# Mutations in a minibinder against a Perkinsus gamma-glutamylcyclotransferase

The target is a glutathione-specific gamma-glutamylcyclotransferase from Perkinsus.

Target sequence: MGYSDTNYVFAYASLMWDGPSMAGIVRTIPATLKGYSREMCIKSYVYRGTRENPGLCMGLKHSPGGHCDGMVLEMDREQMKDTLRRIDQRELVMGAYTREEVVVRTVDGQELLCYTYVVNEAADNYTGEISEDEKIRLICTGVGQKGPSIDYLVNLVMQLEEMGLDPGHLAPLLRRCREKLARGPAH

Starting binder sequence: SEEEEIEKKKEIIEKLKENPDKKAILDMIIEKNLKYIDLDFLEDILDKYQNGKADEANKKLDFFDH

A model of the two together, with the target as the first chain:
């Protein structure tokens, strides 16, 4: 197994709050990744849905002209092998993501080479290209062991805003989901 | 060997599935890329269940929630 020279990981979703407290993470830095965007495009079969009626969770996809605000997690170099292995365990076991190297720009103007976890479009839990209405349906109907799929989206938008980060298109997506739920189920 | 380690991971996962609340996520894990899950991680979870630390064990398994 080959090892990269970088000790940085770019986090764009739950790693932004789970990552800073991990053993071996020594610093966090707000940063922007150009050419990618967050998308609710990974099906959730256990925590936010079921096999029969999945919910959605977050992925990072190539998006020409787009950007993704997030956070760089700096790994301690002496612990880097163990820290990266723990993050890989979290991110790679289900097959929804591949680890890639990207360059981000930090708020203080540095460009850093980072690992990040990009959607594996060959994965069986990737939604493919689905309509906004279908995304809204899955978010509004998926319920799993951690509760409704919409609660995942609510929590993510709230956490981004509390960190001073821009939720972007997720905010209007959440509003549309809430509007659909307020109308009630169709016959 | 790598094959022997994979089989040990599967054996531990089967024991962990006796917890009905975690059966669904463990069923998915066993079908996926076990090379990314450390054997000592699974052994630690099993040890926690066996020593009355189920809440700690459950939190470690919830780590796969994205």
């Amino acid at each position: 197994m080959g090892y990269s020279d970088t000790n940085y990981v770019f986090a764009y979703a739950s790693l932004m709050w789970d990552g800073p407290s991990m053993a071996g993470i020594v610093r966090t830095i707000p940063a922007t990744l150009k050419g990618y965007s967050r998308e609710m495009c990974i099906k959730s079969y256990v925590y936010r849905g079921t096999r029969e009626n999945p919910g959605l969770c977050m992925g990072l996809k190539h998006s020409p002209g787009g950007h993704c605000d997030g956070m760089v997690l700096e790994m301690d170099r002496e612990q880097m092998k163990d820290t990266l292995r723990r993050i890989d365990q979290r991110e790679l076991v289900m097959g929804a993501y591949t680890r890639e190297e990207v360059v981000v720009r930090t708020v203080d103007g540095q460009e850093l080479l980072c690992y990040t976890y990009v959607v594996n479009e060959a994965a069986d839990n990737y939604t493919g290209e689905i309509s906004e209405d279908e995304k809204i349906r899955l978010i509004c109907t998926g319920v799993g062991q951690k509760g409704p799929s919409i609660d995942y989206l609510v929590n993510l938008v709230m956490q981004l805003e509390e960190m001073g980060l821009d939720p972007g298109h997720l905010a209007p997506l959440l509003r549309r989901c809430r509007e659909k739920l307020a109308r009630g189920p169709a016959h | 060997s790598e094959e022997e380690e994979i089989e040990k991971k599967k054996e531990i996962i089967e024991k962990l599935k006796e917890n009905p609340d975690k059966k669904a996520i463990l069923d998915m894990i066993i079908e996926k890329n076990l090379k990314y899950i450390d054997l000592d991680f699974l052994e630690d979870i099993l040890d926690k269940y066996q020593n009355g630390k189920a809440d700690e064990a459950n939190k470690k398994l919830d780590f796969f929630d994205h």

All structures and outcomes here come from computation, not from experimental measurement.

## Trial 1: Asp21→Ser, Ile29→Val, Tyr36→Phe and Phe41→Trp

This variant is predicted to bind far less tightly than the starting design. The original residues contact target Gln145, Met94, Leu92/Val93 and Gln89, respectively. The variant has no reliable modelled placement, so the responsible mutation cannot be identified.

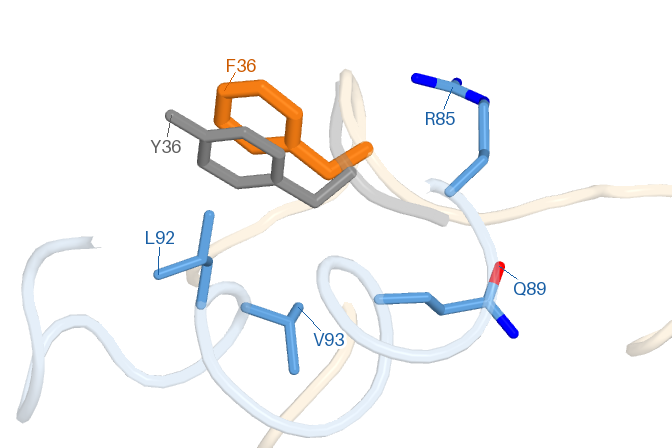
Tyr36→Phe on the earlier pose near target Arg85, Gln89, Leu92 and Val93, with old side chains gray, new ones orange and target residues blue. Dashes in these pictures mark polar contacts in a single prediction; the text goes by what most predictions agree on, which may be fewer bonds.

## Trial 2: Ala24→Glu and Asn58→His

These mutations seem to diminish predicted affinity. In the binder's second helix, Glu24 retains alanine's contact with target Val46 and adds a salt bridge to target Arg51. Binder position 58 has no stable contact before or after, leaving the loss unexplained.

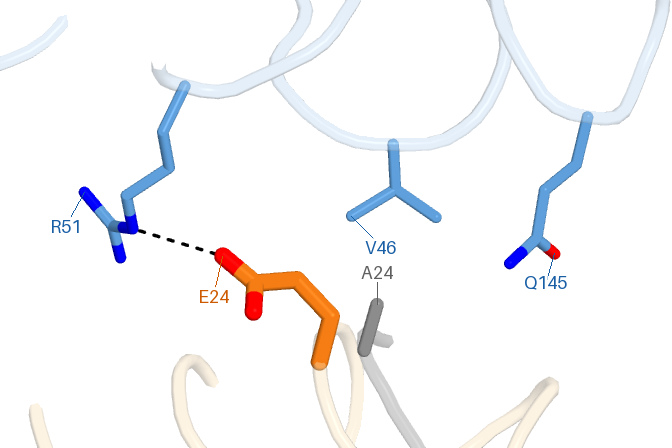
Ala24→Glu with target Val46, Arg51 and Gln145.

## Trial 3: Phe41→Ile, Asp62→Glu, Phe64→Leu and Asp65→Gln

With these installed, the binder is expected to match the starting design, which is retained. Ile41 only grazes target Gln89, and Glu62 loses aspartate's bonds to target Tyr47 and Lys146. Leu64 keeps target Gln89 but releases Arg90 and Val93, while Gln65 moves from target Tyr47 to Met94. New contacts from binder Ile29 and Ile30 to target Val93 and Met94 may compensate.

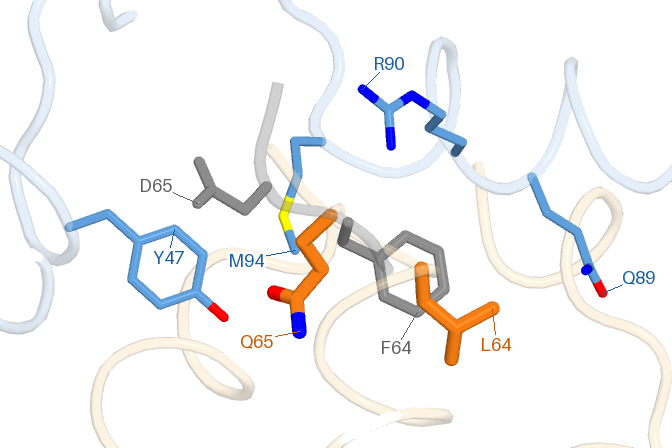
Phe64→Leu and Asp65→Gln, with the old binder on the new pose, near target Tyr47, Gln89, Arg90 and Met94.

## Trial 4: Lys32→Phe and Asp38→Tyr

This pair is predicted to strongly disfavor complex formation. Binder Lys32 and Asp38 originally form salt bridges with target Asp124 and Arg85, respectively, which uncharged aromatic rings cannot reproduce. Lost charge or added bulk could matter, but no dependable pose emerges to distinguish them.

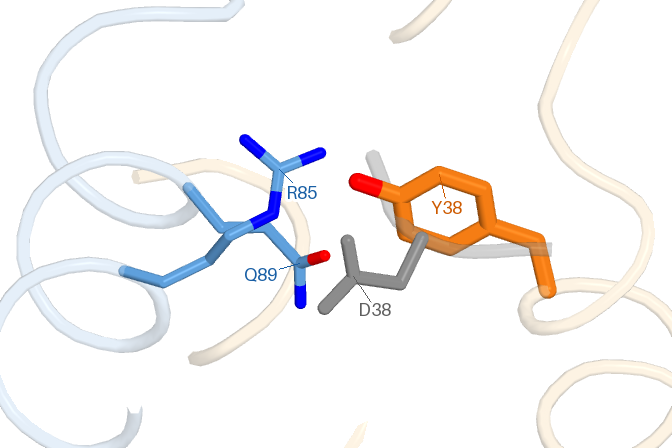
Asp38→Tyr on the earlier pose near target Arg85 and Gln89.

## Trial 5: Lys32→Leu and Ile37→Lys

The computed verdict is a large loss. Leucine removes the charge that pairs with target Asp124, while lysine replaces a loop isoleucine resting against target Gln89 and Val93. A charge beside that nonpolar valine may be costly, although the model cannot place this variant with confidence.

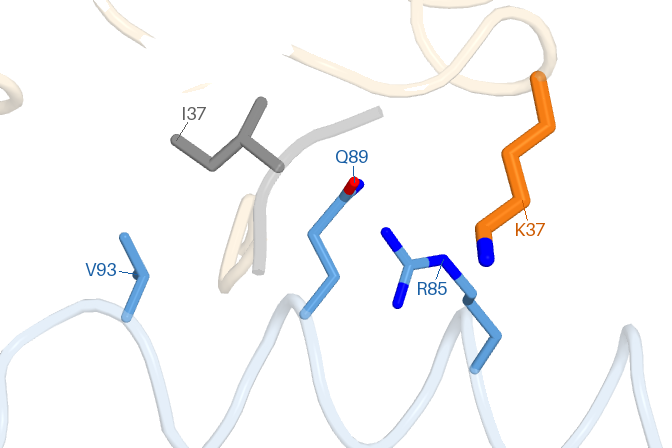
Ile37→Lys on the earlier pose near target Arg85, Gln89 and Val93.

## Trial 6: Phe41→Tyr and Asp62→Asn

Swapped into the starting design, these mutations impair predicted binding. Tyr41 only brushes target Arg86 and Gln89, whereas phenylalanine sits against Gln89. Asn62 trades the salt bridge to target Lys146 and hydrogen bond to Tyr47 for a backbone hydrogen bond with Lys146. Binder Ile37 also leaves target Val93, so the cost may be distributed.

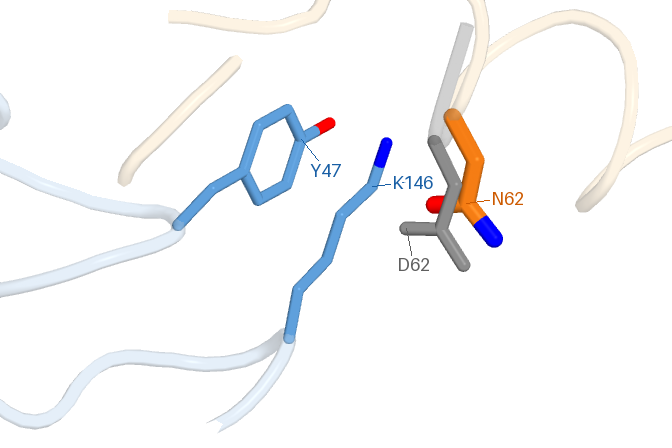
Asp62→Asn with target Tyr47 and Lys146.

## Trial 7: Asn33→Phe and Asp62→Leu

The modelled complex is less tight than that of the starting design. In the binder's third helix, Phe33 lies against target Val93 and Gly95, but the backbone hydrogen bond to Val93 disappears. Leu62 touches target Tyr47 and Lys146 without aspartate's polar bonds. Binder Ile25 and Lys32 lose target Met94, although Ile30 gains it, suggesting a less favorable fit.

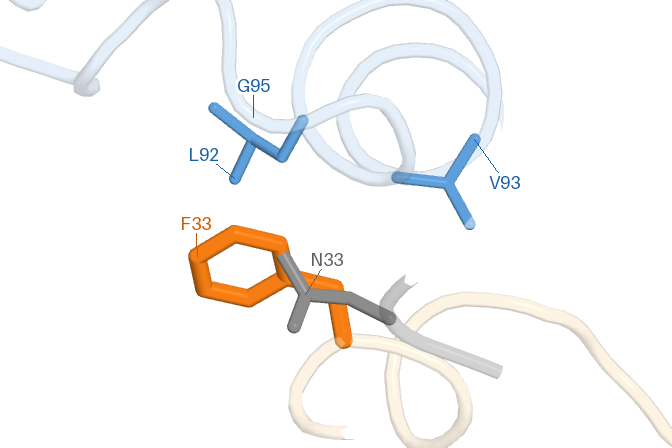
Asn33→Phe with target Leu92, Val93 and Gly95.

## Trial 8: Ala24→Glu, Ile30→Pro, Asp62→Ser and Asp65→Ser

Together these seem to enhance predicted affinity, and all four are carried forward in the best design so far. Pro30 gives a binder loop contact with target Met94 that isoleucine lacks, and its ring may stiffen the loop. Ser65 leaves target Tyr47 for Arg90 and Glu91, bonding backbone to backbone with Arg90. Removing aspartate's charge may ease that approach to the acidic Glu91.

Glu24 keeps target Val46, and Ser62 scarcely reaches target Tyr47 or Lys146. The salt bridges from binder positions 32 and 62 both vanish, so neither appears essential. No single mutation can be credited.

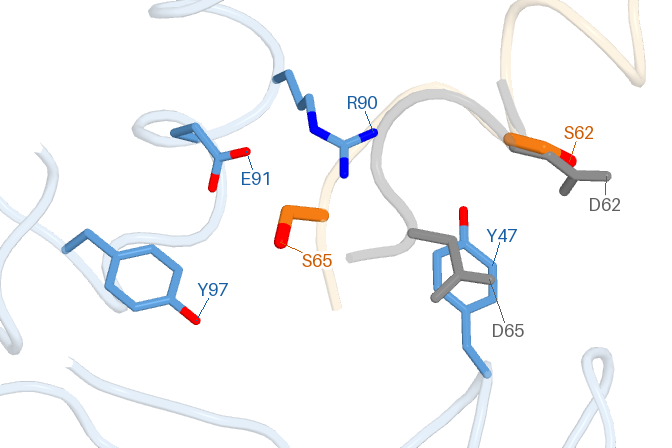
Asp65→Ser and Asp62→Ser, with the old binder on the new pose, near target Tyr47, Arg90, Glu91 and Tyr97.

## Trial 9: Ile29→Asn and Phe64→Trp

With these installed, the binder is expected to be far inferior to the best design so far. Both original side chains now cover target Val93 and Met94. Asparagine may be too polar for this patch, or tryptophan too large, but there is no trustworthy pose to test either inference.

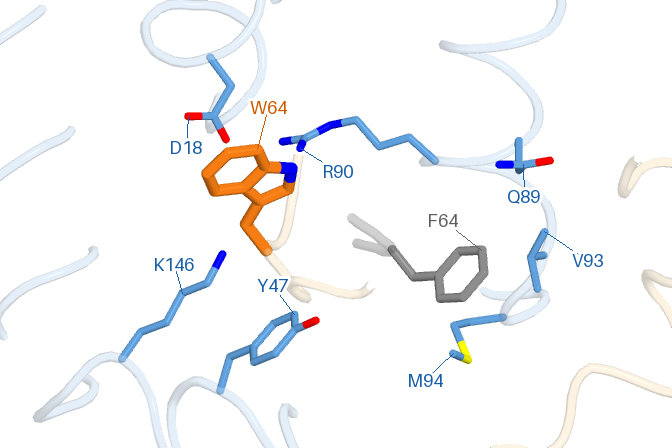
Phe64→Trp on the earlier pose near target Asp18, Tyr47, Gln89, Arg90, Val93, Met94 and Lys146.

## Trial 10: Ile25→Phe and Ile29→Val

This pair likely disfavors complex formation in the model. Phe25 adds target Tyr47 to its contacts with Val46 and Met94, but the shorter Val29 keeps only target Val93 and loses Met94. Binder Phe64 also loses that methionine, and Glu24 leaves target Val46. The added aromatic contact apparently does not offset looser packing nearby.

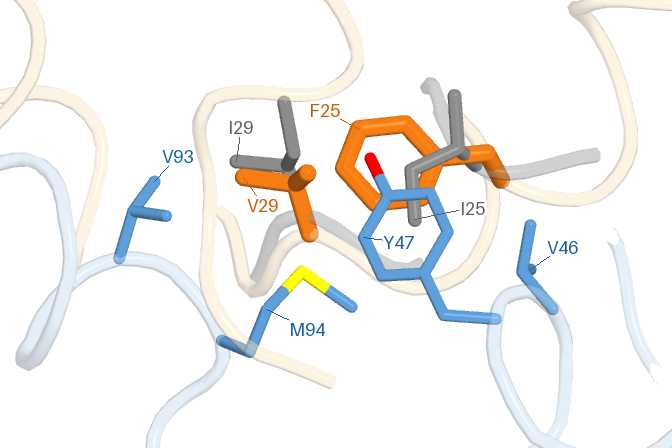
Ile25→Phe and Ile29→Val with target Val46, Tyr47, Val93 and Met94.

## Trial 11: Asp21→Pro and Ser62→Leu

The computed verdict is a loss against the best design so far. Pro21, like aspartate, only skims target Gln145. Leu62 engages more than serine does, meeting target Tyr47 and forming a backbone hydrogen bond with Lys146, while binder Glu24 loses target Val46. These contacts do not readily explain the decline, though proline may disturb the second helix.

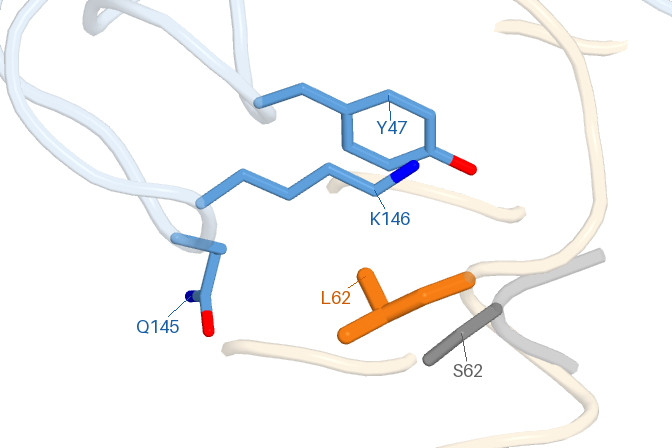
Ser62→Leu with target Tyr47, Gln145 and Lys146.

## Trial 12: Ile37→Ser and Phe41→Ile

Swapped into the best design so far, these mutations severely impair predicted binding. The original residues rest on target Val93 and Gln89, respectively, and the variant finds no convincing placement. Because Ile41 is tolerated in trial 3, albeit in another background, the small, polar Ser37 is the likelier cause.

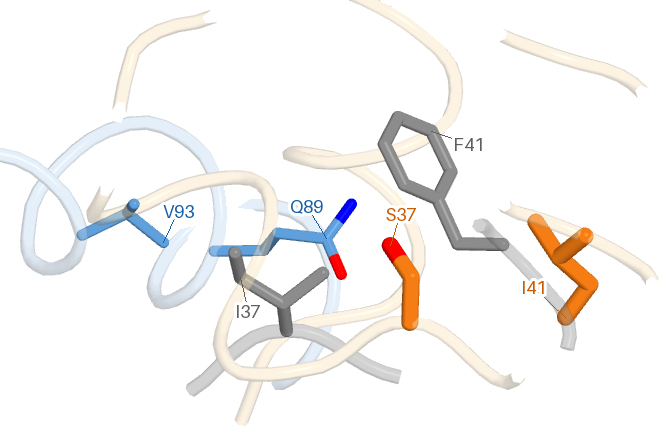
Ile37→Ser and Phe41→Ile on the earlier pose near target Gln89 and Val93.

## Trial 13: Ile37→Val and Phe63→Arg

This variant is predicted to bind about as tightly as the best design so far and is not adopted. Val37 preserves the nonpolar contact with target Val93. In the binder's last helix, Arg63 only grazes target Arg90, whereas phenylalanine contacts Met22, Arg86 and Arg90. That ring therefore appears dispensable.

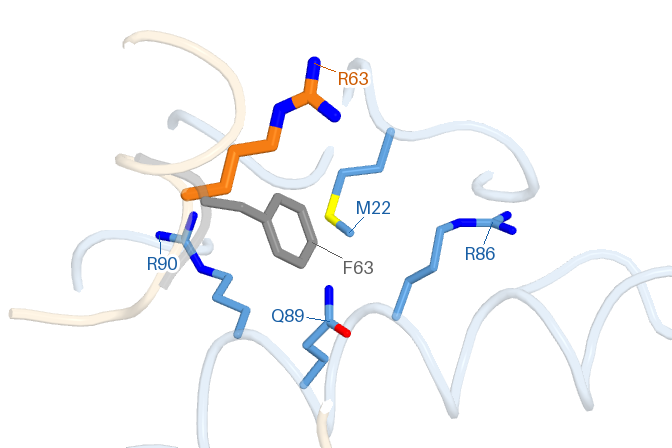
Phe63→Arg with target Met22, Arg86, Gln89 and Arg90.

## Trial 14: Asp38→Gln and Phe63→Ile

These mutations seem to enhance predicted affinity, and both join the best design so far. Gln38 gives up the salt bridge with target Arg85 but still lies against it and keeps the backbone hydrogen bond to target Gln89. Ile63 retains only target Arg90. The mutated residues' contacts do not explain the gain, although a new backbone hydrogen bond between binder His66 and target Ser44 may contribute.

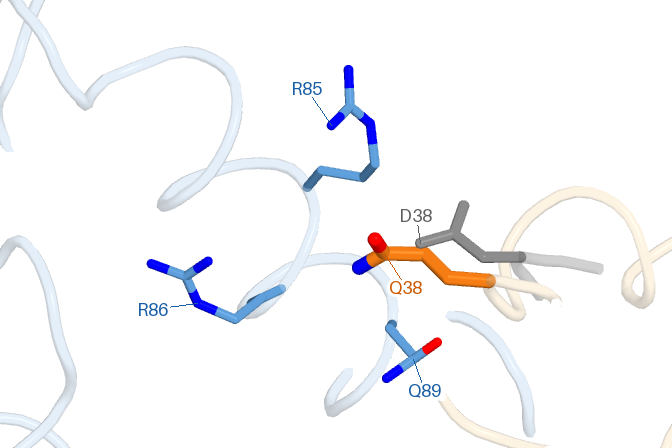
Asp38→Gln with target Arg85, Arg86 and Gln89.

## Trial 15: Glu24→Arg, Asn33→Lys, Phe64→Asp and Ser65→Leu

With these installed, the binder is expected to be far inferior to the best design so far. Arg24 puts a like charge near target Arg51, where glutamate now forms a salt bridge. Lys33 loses asparagine's hydrogen bonds to the backbone of target Leu92 and Val93. Asp64 pairs with target Arg86 but abandons Val93 and Met94. Leu65 reaches those two residues, apparently without making up for the combined losses.

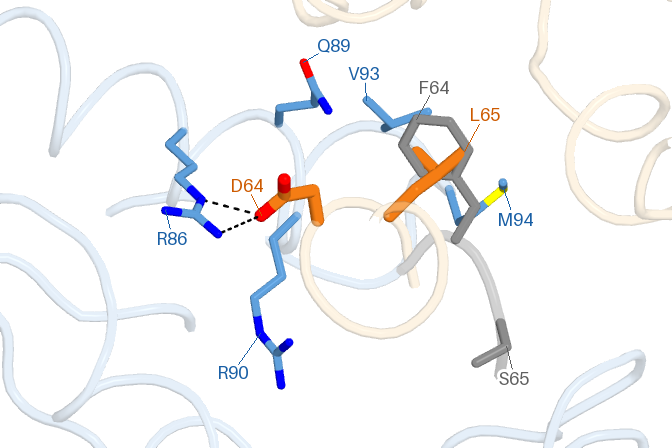
Phe64→Asp and Ser65→Leu, with the old binder on the new pose, near target Arg86, Gln89, Arg90, Val93 and Met94.

## Trial 16: Tyr36→Val, Ile37→Asn, Ser62→Leu and His66→Ile

This set is predicted to strongly disfavor complex formation. It replaces the binder residues covering target Leu92 and Val93, enlarges the lightly engaged Ser62, and removes the terminal histidine lying against target Ile42, Cys57 and Tyr97. No reliable pose results. Blame cannot be assigned, but this is the third large loss involving a polar residue at binder position 37.

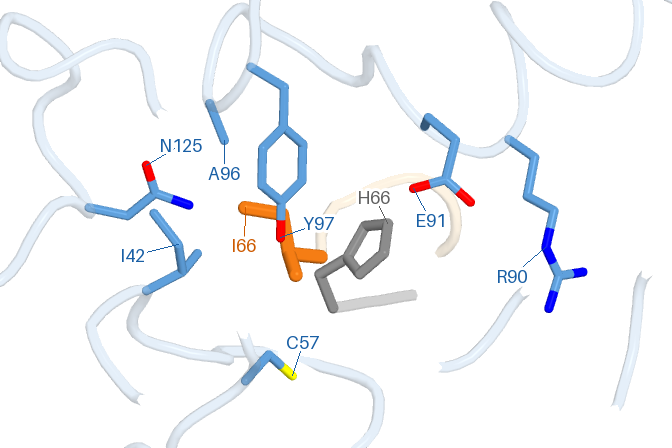
His66→Ile on the earlier pose near target Ile42, Cys57, Arg90, Glu91, Ala96, Tyr97 and Asn125.

## Final design and target preferences

The best design overall comes from trial 14 and is predicted to bind far better than the starting design. It carries Ala24→Glu, Ile30→Pro, Asp38→Gln, Asp62→Ser, Phe63→Ile and Asp65→Ser.

Final binder sequence: SEEEEIEKKKEIIEKLKENPDKKEILDMIPEKNLKYIQLDFLEDILDKYQNGKADEANKKLSIFSH

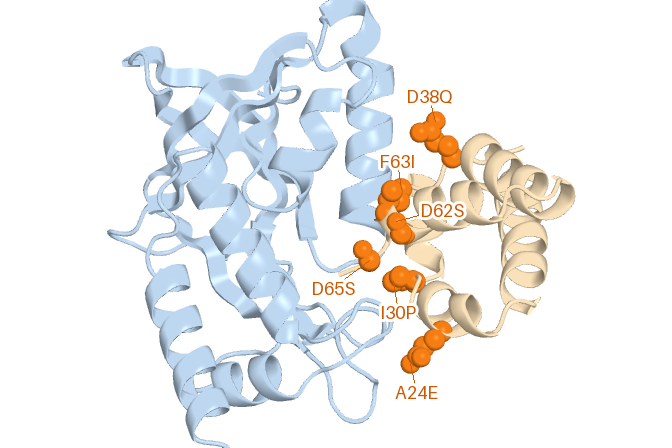
The final complex, with the target pale blue, the binder pale orange and side chains that differ from the start as orange spheres.

The predictions favor nonpolar coverage of target Val93 and Met94, supplied by binder Ile25, Ile29, Pro30, Ile37 and Phe64. Valine appears acceptable at position 37, as does leucine at 64. Binder Met28, Tyr36, Phe41 and Ile63 extend the interface over target Tyr45, Leu92, Gln89 and Arg90, respectively.

Around this core, the favored design uses polar binder residues: Glu24 beside target Arg51, Asn33 against the target backbone at Leu92 and Val93, Gln38 beside target Arg85, small serines at 62 and 65, and His66 against target Ile42, Cys57 and Tyr97. Salt bridges alone are a poor guide, since both predicted improvements give up at least one.

The predictions discourage polar residues at binder position 37, shorter side chains at 29, tryptophan or aspartate at 64, leucine at 62, and replacement of Lys32 or Asn33. Every trial combines mutations, so these single-position preferences remain inferences.